Shaping a minibinder against an Ilyobacter lipocalin

A phenylalanine set between a proline and a tyrosine, in a loop crowded with aromatic rings, was the most distinctive residue of this binding site. It belonged to the target, a lipocalin family protein from Ilyobacter.

The target sequence was: MKSFLKIFIIFLTFFIYSQSYSWRRQEKKYGISEFQSEKYLGKWYEIVRKDHGFEKGLSNVTAQYEQLGKNKVKVVNRGYDIKNEKIKTVVGKAKIKYKNVDNILKVSFFWPFYADYIIMDYDREEYKYALVRGRSDKYLWILSRTPVLDSEILEKLLEKAEKDGIKLDDLIYVKHDKSQ

The starting design was a helical minibinder of 72 residues: SLEERYGSMDFEQIERFVAFLDQRDPPSELAKRATEFFKETYKKYPNDLEILQKKLKAQVKYLKDNNLLEED

The aromatic loop ran from target Phe109 to Tyr114, and that phenylalanine was Phe113. Each trial made one change to the binder's parent sequence, meaning the best design up to that point. All structures and binding effects here came from computation, not from measurement.

Trial 1 was Asp25Ser, in the loop after the binder's second helix. The aspartate formed salt bridges with target Arg24, Lys97 and Arg135, but also lay near the negatively charged target Asp116. The thing to know about Asp25Ser is that it strengthened the predicted interaction, and it entered the parent sequence. The serine rested against target Arg135, and binder Asp22 gained hydrogen bonds to target Tyr139, although binder Gln23 lost a backbone hydrogen bond to target Asp116. Relief of charge repulsion, together with the new bonds, may have outweighed the lost salt bridges.

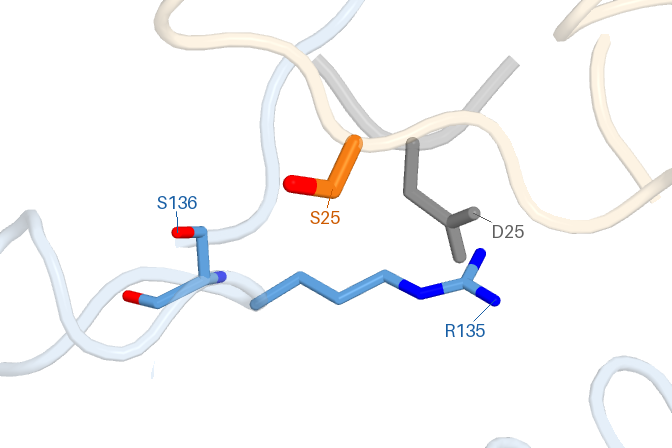
Asp25Ser is shown with the old binder laid onto the new pose, the old side chain in gray, the new one in orange, and target Arg135 and Ser136 in blue. Here and below, any dashes link polar atoms that lie close in one sampled model; some don't hold up in repeat predictions, and the text doesn't count them.

Trial 2 was Ala19Ile, in the second helix, where the alanine lay against target Gly53 and Phe54. With this change, the binder's predicted hold loosened sharply. The variant could not be placed reliably on the target. A bulky side chain that branches close to the backbone probably did not fit where a methyl group had.

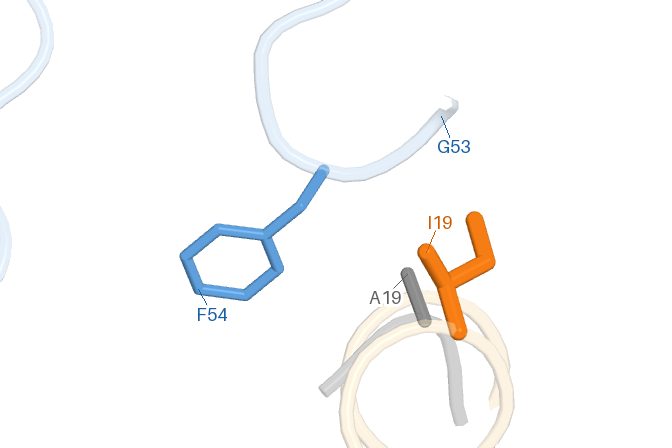
Ala19Ile is shown beside target Gly53 and Phe54.

Trial 3 was Glu29Gln, in the third helix, where the glutamate touched target Ile16. It yielded a binder expected to grip far less firmly than the parent sequence. No dependable bound arrangement emerged, and that modest contact did not explain why removing the charge cost so much.

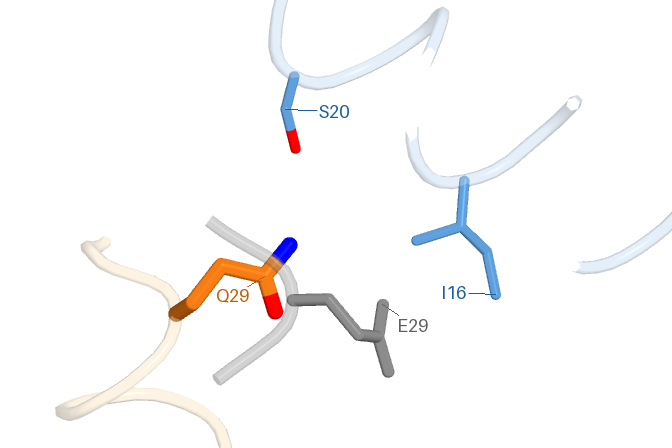
Glu29Gln is laid onto the earlier design's pose, near target Ile16 and Ser20.

Trial 4 was Gln13Lys, at a second-helix position that only grazed target Phe110. With lysine swapped in, the design ended up a much weaker binder in the prediction. Its position on the target was left uncertain. Added positive charge may have been unwelcome near a lysine-rich surface, but the contacts gave no clear cause.

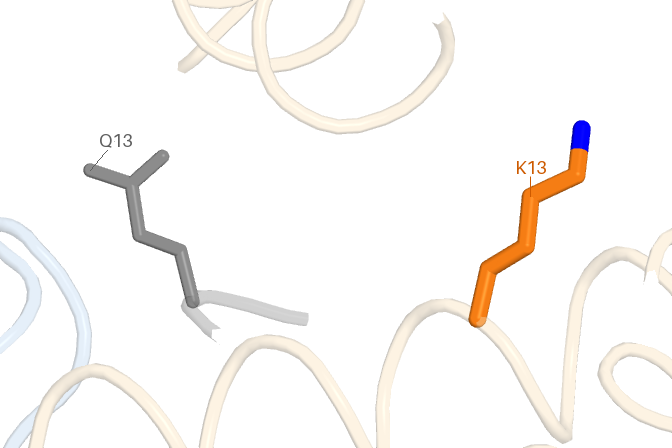
Gln13Lys is laid onto the earlier design's pose, with no target residue close enough to draw.

Trial 5 was Arg24Tyr, in the loop after the second helix, where the binder's arginine leaned on target Phe113 and Ala115. This change greatly strengthened the computed interaction and joined Ser25 in the parent sequence. The tyrosine packed against target Phe113 and Tyr114. Binder Gln23 reached target Ala115, binder Thr35 reached target Phe113, and binder Ser25 formed a hydrogen bond to target Arg135. Some contacts disappeared, including a salt bridge from binder Glu12 to target Lys88. An aromatic ring likely suited this aromatic patch better than a flexible, charged side chain.

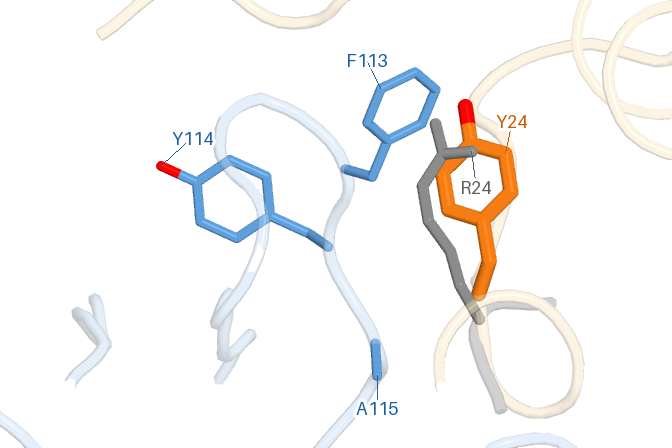
Arg24Tyr is shown with target Phe113, Tyr114 and Ala115.

Trial 6 was Ala19Asp, at the alanine facing target Gly53 and Phe54. With aspartate there, the modelled hold was essentially unchanged, and the parent sequence kept alanine. The aspartate touched the same residues. Since a charge was tolerated, the trouble with isoleucine had probably been its bulk and shape.

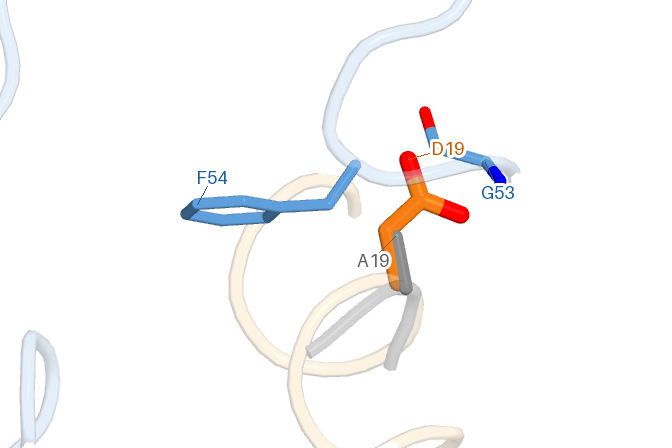
Ala19Asp is shown beside target Gly53 and Phe54.

Trial 7 was Glu70Trp, in the binder's tail, where the glutamate made a salt bridge with target Lys106 and touched target Tyr114. The resulting binder was predicted to grip less firmly than the parent sequence. Tryptophan lay against target Lys97, Lys106 and Tyr114, but the added packing apparently did not repay the loss of the charge pair.

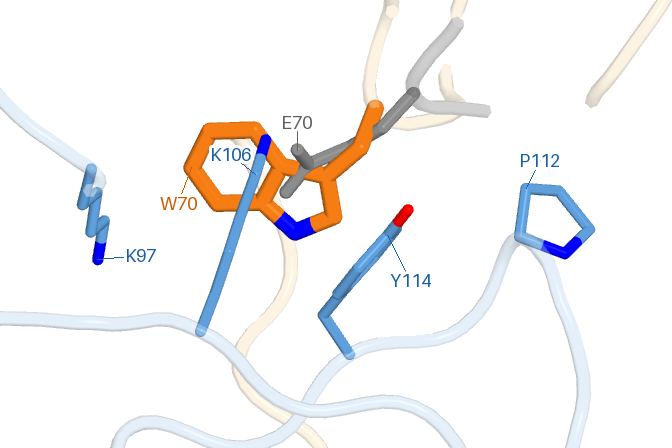
Glu70Trp is shown with target Lys97, Lys106, Pro112 and Tyr114.

Trial 8 was Phe20Asn, in the second helix. The phenylalanine nestled among target Phe54, Phe109, Phe110, Phe113, Tyr114 and Ala115. Swapping in asparagine left a far weaker predicted binder. No trustworthy complex was obtained, plausibly because a small polar amide could not fill this hydrophobic hollow.

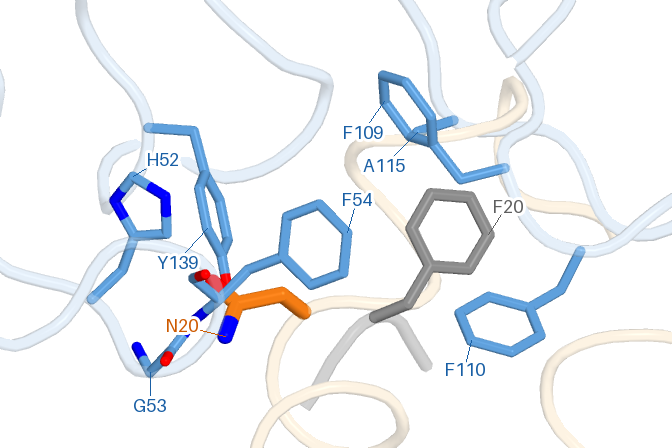
Phe20Asn is laid onto the earlier design's pose, among target residues including Phe54, Phe109, Phe110 and Ala115.

Trial 9 was Gln23Met, at the end of the second helix, where the glutamine contacted target Ala115 and Tyr139. The change left the predicted interaction about where it was and was not kept. Methionine touched target Phe54, Tyr139 and Trp141, while binder Asp22 lost its salt bridge to target Lys138 and a hydrogen bond to target Tyr139. Hydrophobic gains and polar losses may have cancelled.

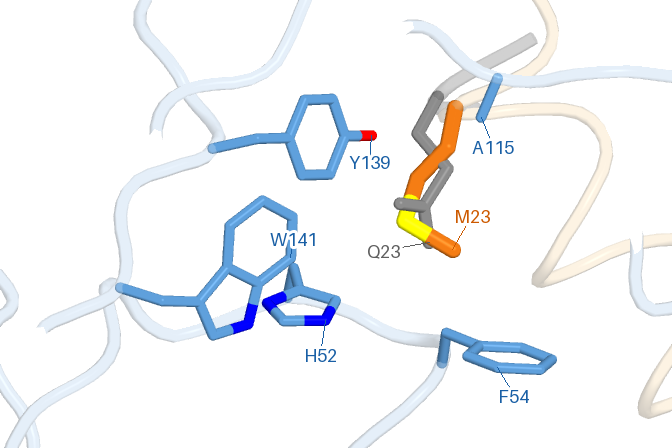
Gln23Met is shown with target His52, Phe54, Ala115, Tyr139 and Trp141.

Trial 10 was Phe20Leu, replacing the ring that sat between target Phe54 and the aromatic loop. With leucine, the computed hold loosened greatly. The new side chain still met target Phe54, Phe109 and Phe110, but no longer Phe113, Tyr114 or Ala115, and binder Gln23 also lost touch with target Ala115. Hydrophobicity alone seemed insufficient without the reach and flat face of the ring.

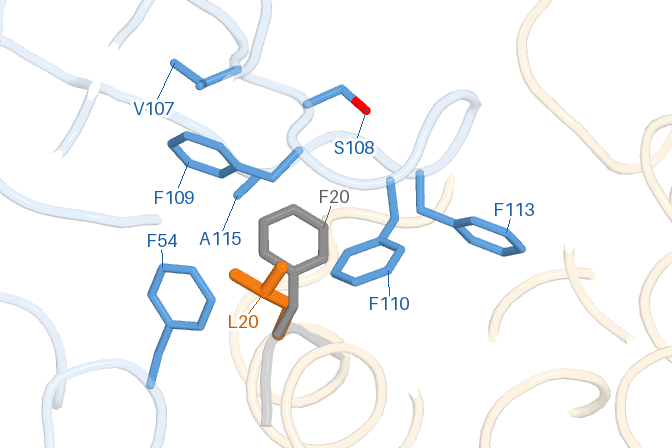
Phe20Leu is shown among target residues including Phe54, Phe109, Phe110 and Phe113.

Trial 11 was Arg16Glu, in the second helix. The arginine rested on target Phe110, close to the like charge of target Lys88. This yielded a binder expected to grip about as firmly as the parent sequence, which stayed as it was. Glutamate formed a salt bridge with target Lys88 and touched target Phe54 and Phe110. The new charge pair brought no evident gain, perhaps because water competes well for such charges.

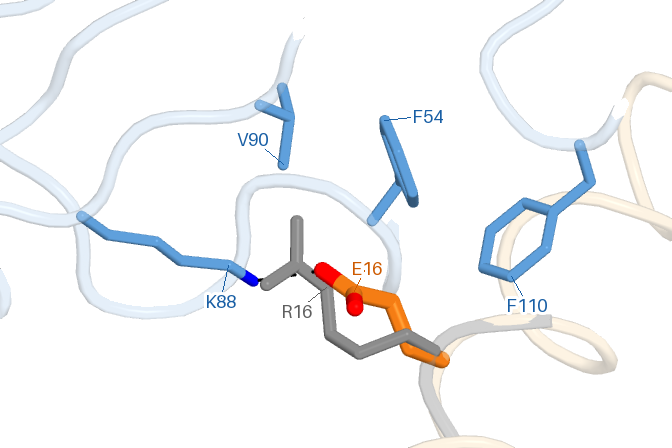
Arg16Glu is shown with target Phe54, Lys88, Val90 and Phe110.

Trial 12 was Leu69Phe, in the tail, where the leucine lay on target Pro112 and Phe113. With phenylalanine swapped in, the design ended up a stronger predicted binder and became the parent sequence. The ring kept the same partners, while binder Leu21 gained contact with target Phe113 and binder Glu71 made a backbone hydrogen bond to target Lys106. Binder Phe20 and Glu70 lost contact with target Tyr114. A broader, flatter side chain probably covered the target's proline and phenylalanine rings better.

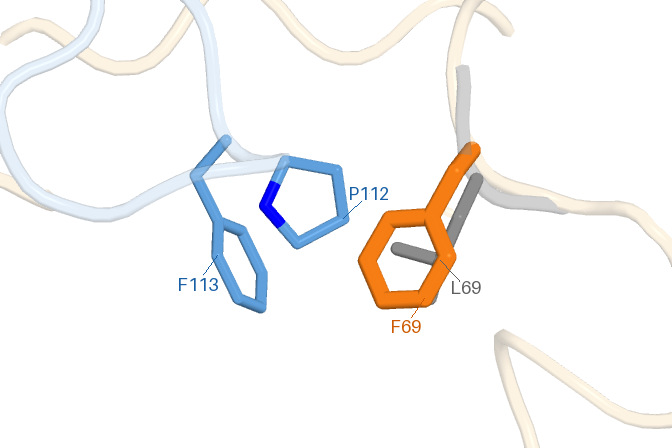
Leu69Phe is shown beside target Pro112 and Phe113.

Trial 13 was Arg16Gln, at the arginine resting on target Phe110. The thing to know here is that the modelled interaction hardly moved, so arginine stayed. Glutamine kept that contact, although binder Glu70 and Glu71 lost their links to target Lys106. Positive, negative and neutral side chains had now fared alike at this position, suggesting that its charge mattered little.

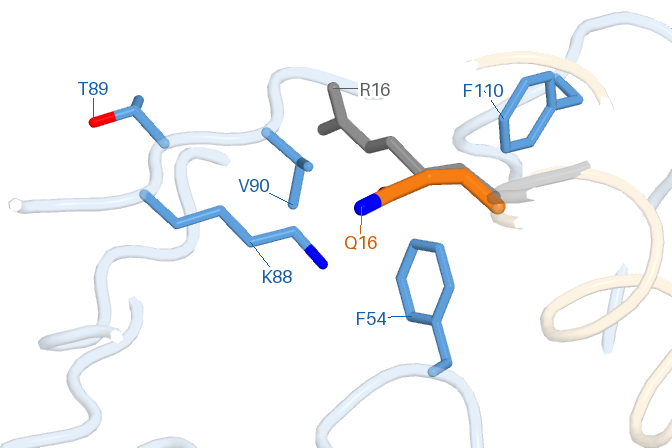
Arg16Gln is shown with target Phe54, Lys88, Thr89, Val90 and Phe110.

Trial 14 tested Ala19Asp in the parent sequence carrying Phe69, with the alanine still against target Gly53 and Phe54. The predicted hold was again about the same, and the change was not adopted. Aspartate preserved both contacts. Binder Glu70 lost its salt bridge to target Lys106 without evident cost, so that loss alone may not have explained the result for Glu70Trp.

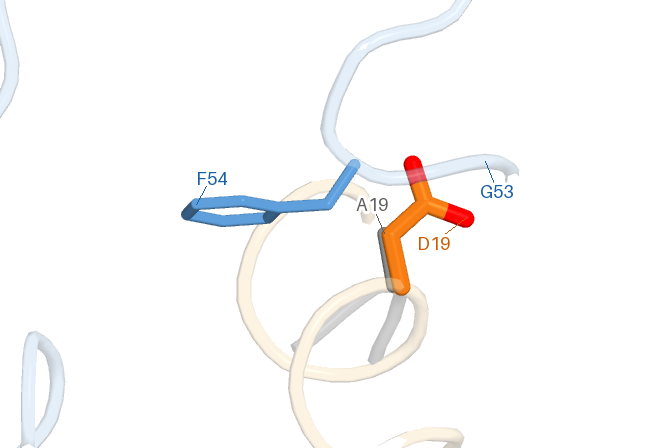
Ala19Asp is shown next to target Gly53 and Phe54.

Trial 15 revisited Gln23Met, where the glutamine still touched target Ala115 and Tyr139. It yielded a binder computed to grip roughly as firmly as the parent sequence, and glutamine remained. The same apparent trade recurred: methionine reached target Phe54 and Trp141, while binder Asp22 gave up polar contacts to target Lys138 and Tyr139.

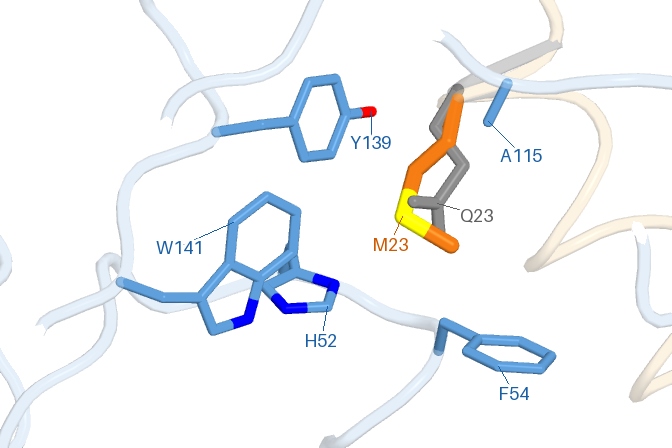
Gln23Met is shown among target His52, Phe54, Ala115, Tyr139 and Trp141.

Trial 16 revisited Phe20Leu, with the ring now contacting target Phe54, Phe109, Phe110, Phe113 and Ala115. Swapping in leucine gave a weaker binder in the prediction. Leucine fell short of target Phe113 and Ala115, which again suggested that it was too small to span the hollow.

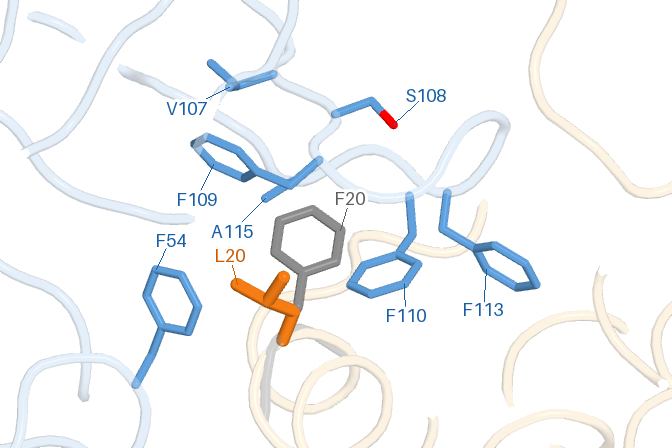
Phe20Leu is shown with target residues including Phe54, Phe109, Phe110, Phe113 and Ala115.

Trial 17 was Gln13Glu, at the glutamine that lightly brushed target Phe110. It left the expected interaction essentially alone and was not carried forward. Glutamate made the same faint contact. The earlier penalty therefore seemed particular to lysine, perhaps through its positive charge or its length.

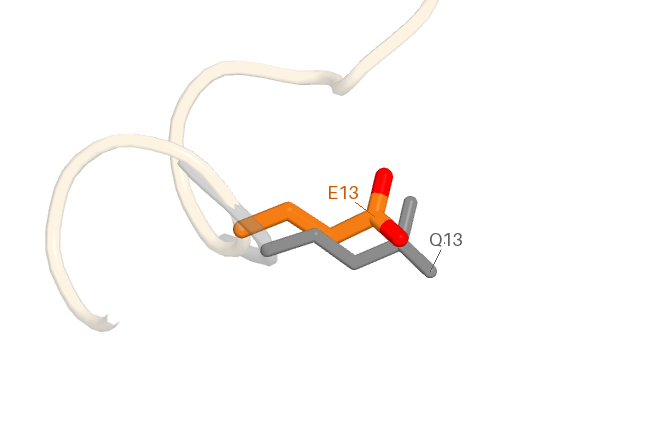
Gln13Glu is shown with no target residue near enough to draw.

The best design overall was Asp25Ser + Arg24Tyr + Leu69Phe, predicted to bind far better than the starting design, with a confidently modelled interface.

Its sequence was: SLEERYGSMDFEQIERFVAFLDQYSPPSELAKRATEFFKETYKKYPNDLEILQKKLKAQVKYLKDNNLFEED

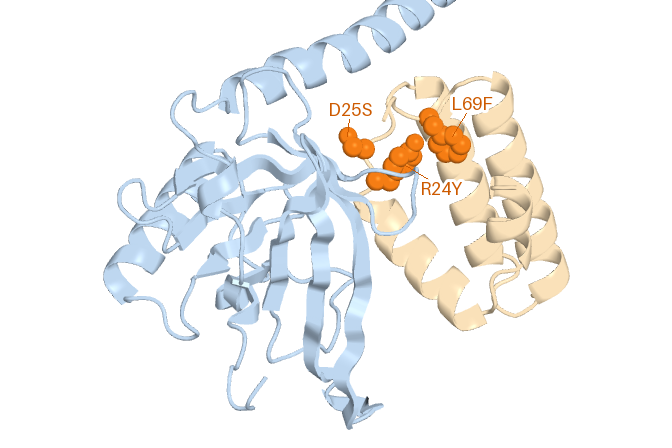
The whole final complex is shown with the target in pale blue, the binder in pale orange, and the side chains that differ from the start as orange spheres.

Above all, the predictions favored a binder that met the target's aromatic loop with rings of its own. Binder Phe20 bridged target Phe54 and the loop, binder Tyr24 lay on target Phe113 and Tyr114, and binder Phe69 covered target Pro112 and Phe113. Binder Tyr6 and Phe17 also lined the loop, though neither was varied. At the polar edge, the predictions preferred a small, neutral serine at binder position 25, which in the final model formed hydrogen bonds with target Asp116 and Arg135. Binder positions 16 and 23 accepted the alternatives tried, and position 19 accepted alanine or aspartate. The binder changes that the predictions disfavored were a smaller, nonaromatic residue at 20, a bulky branched one at 19, tryptophan at 70 and, for less clear reasons, lysine at 13 and glutamine at 29.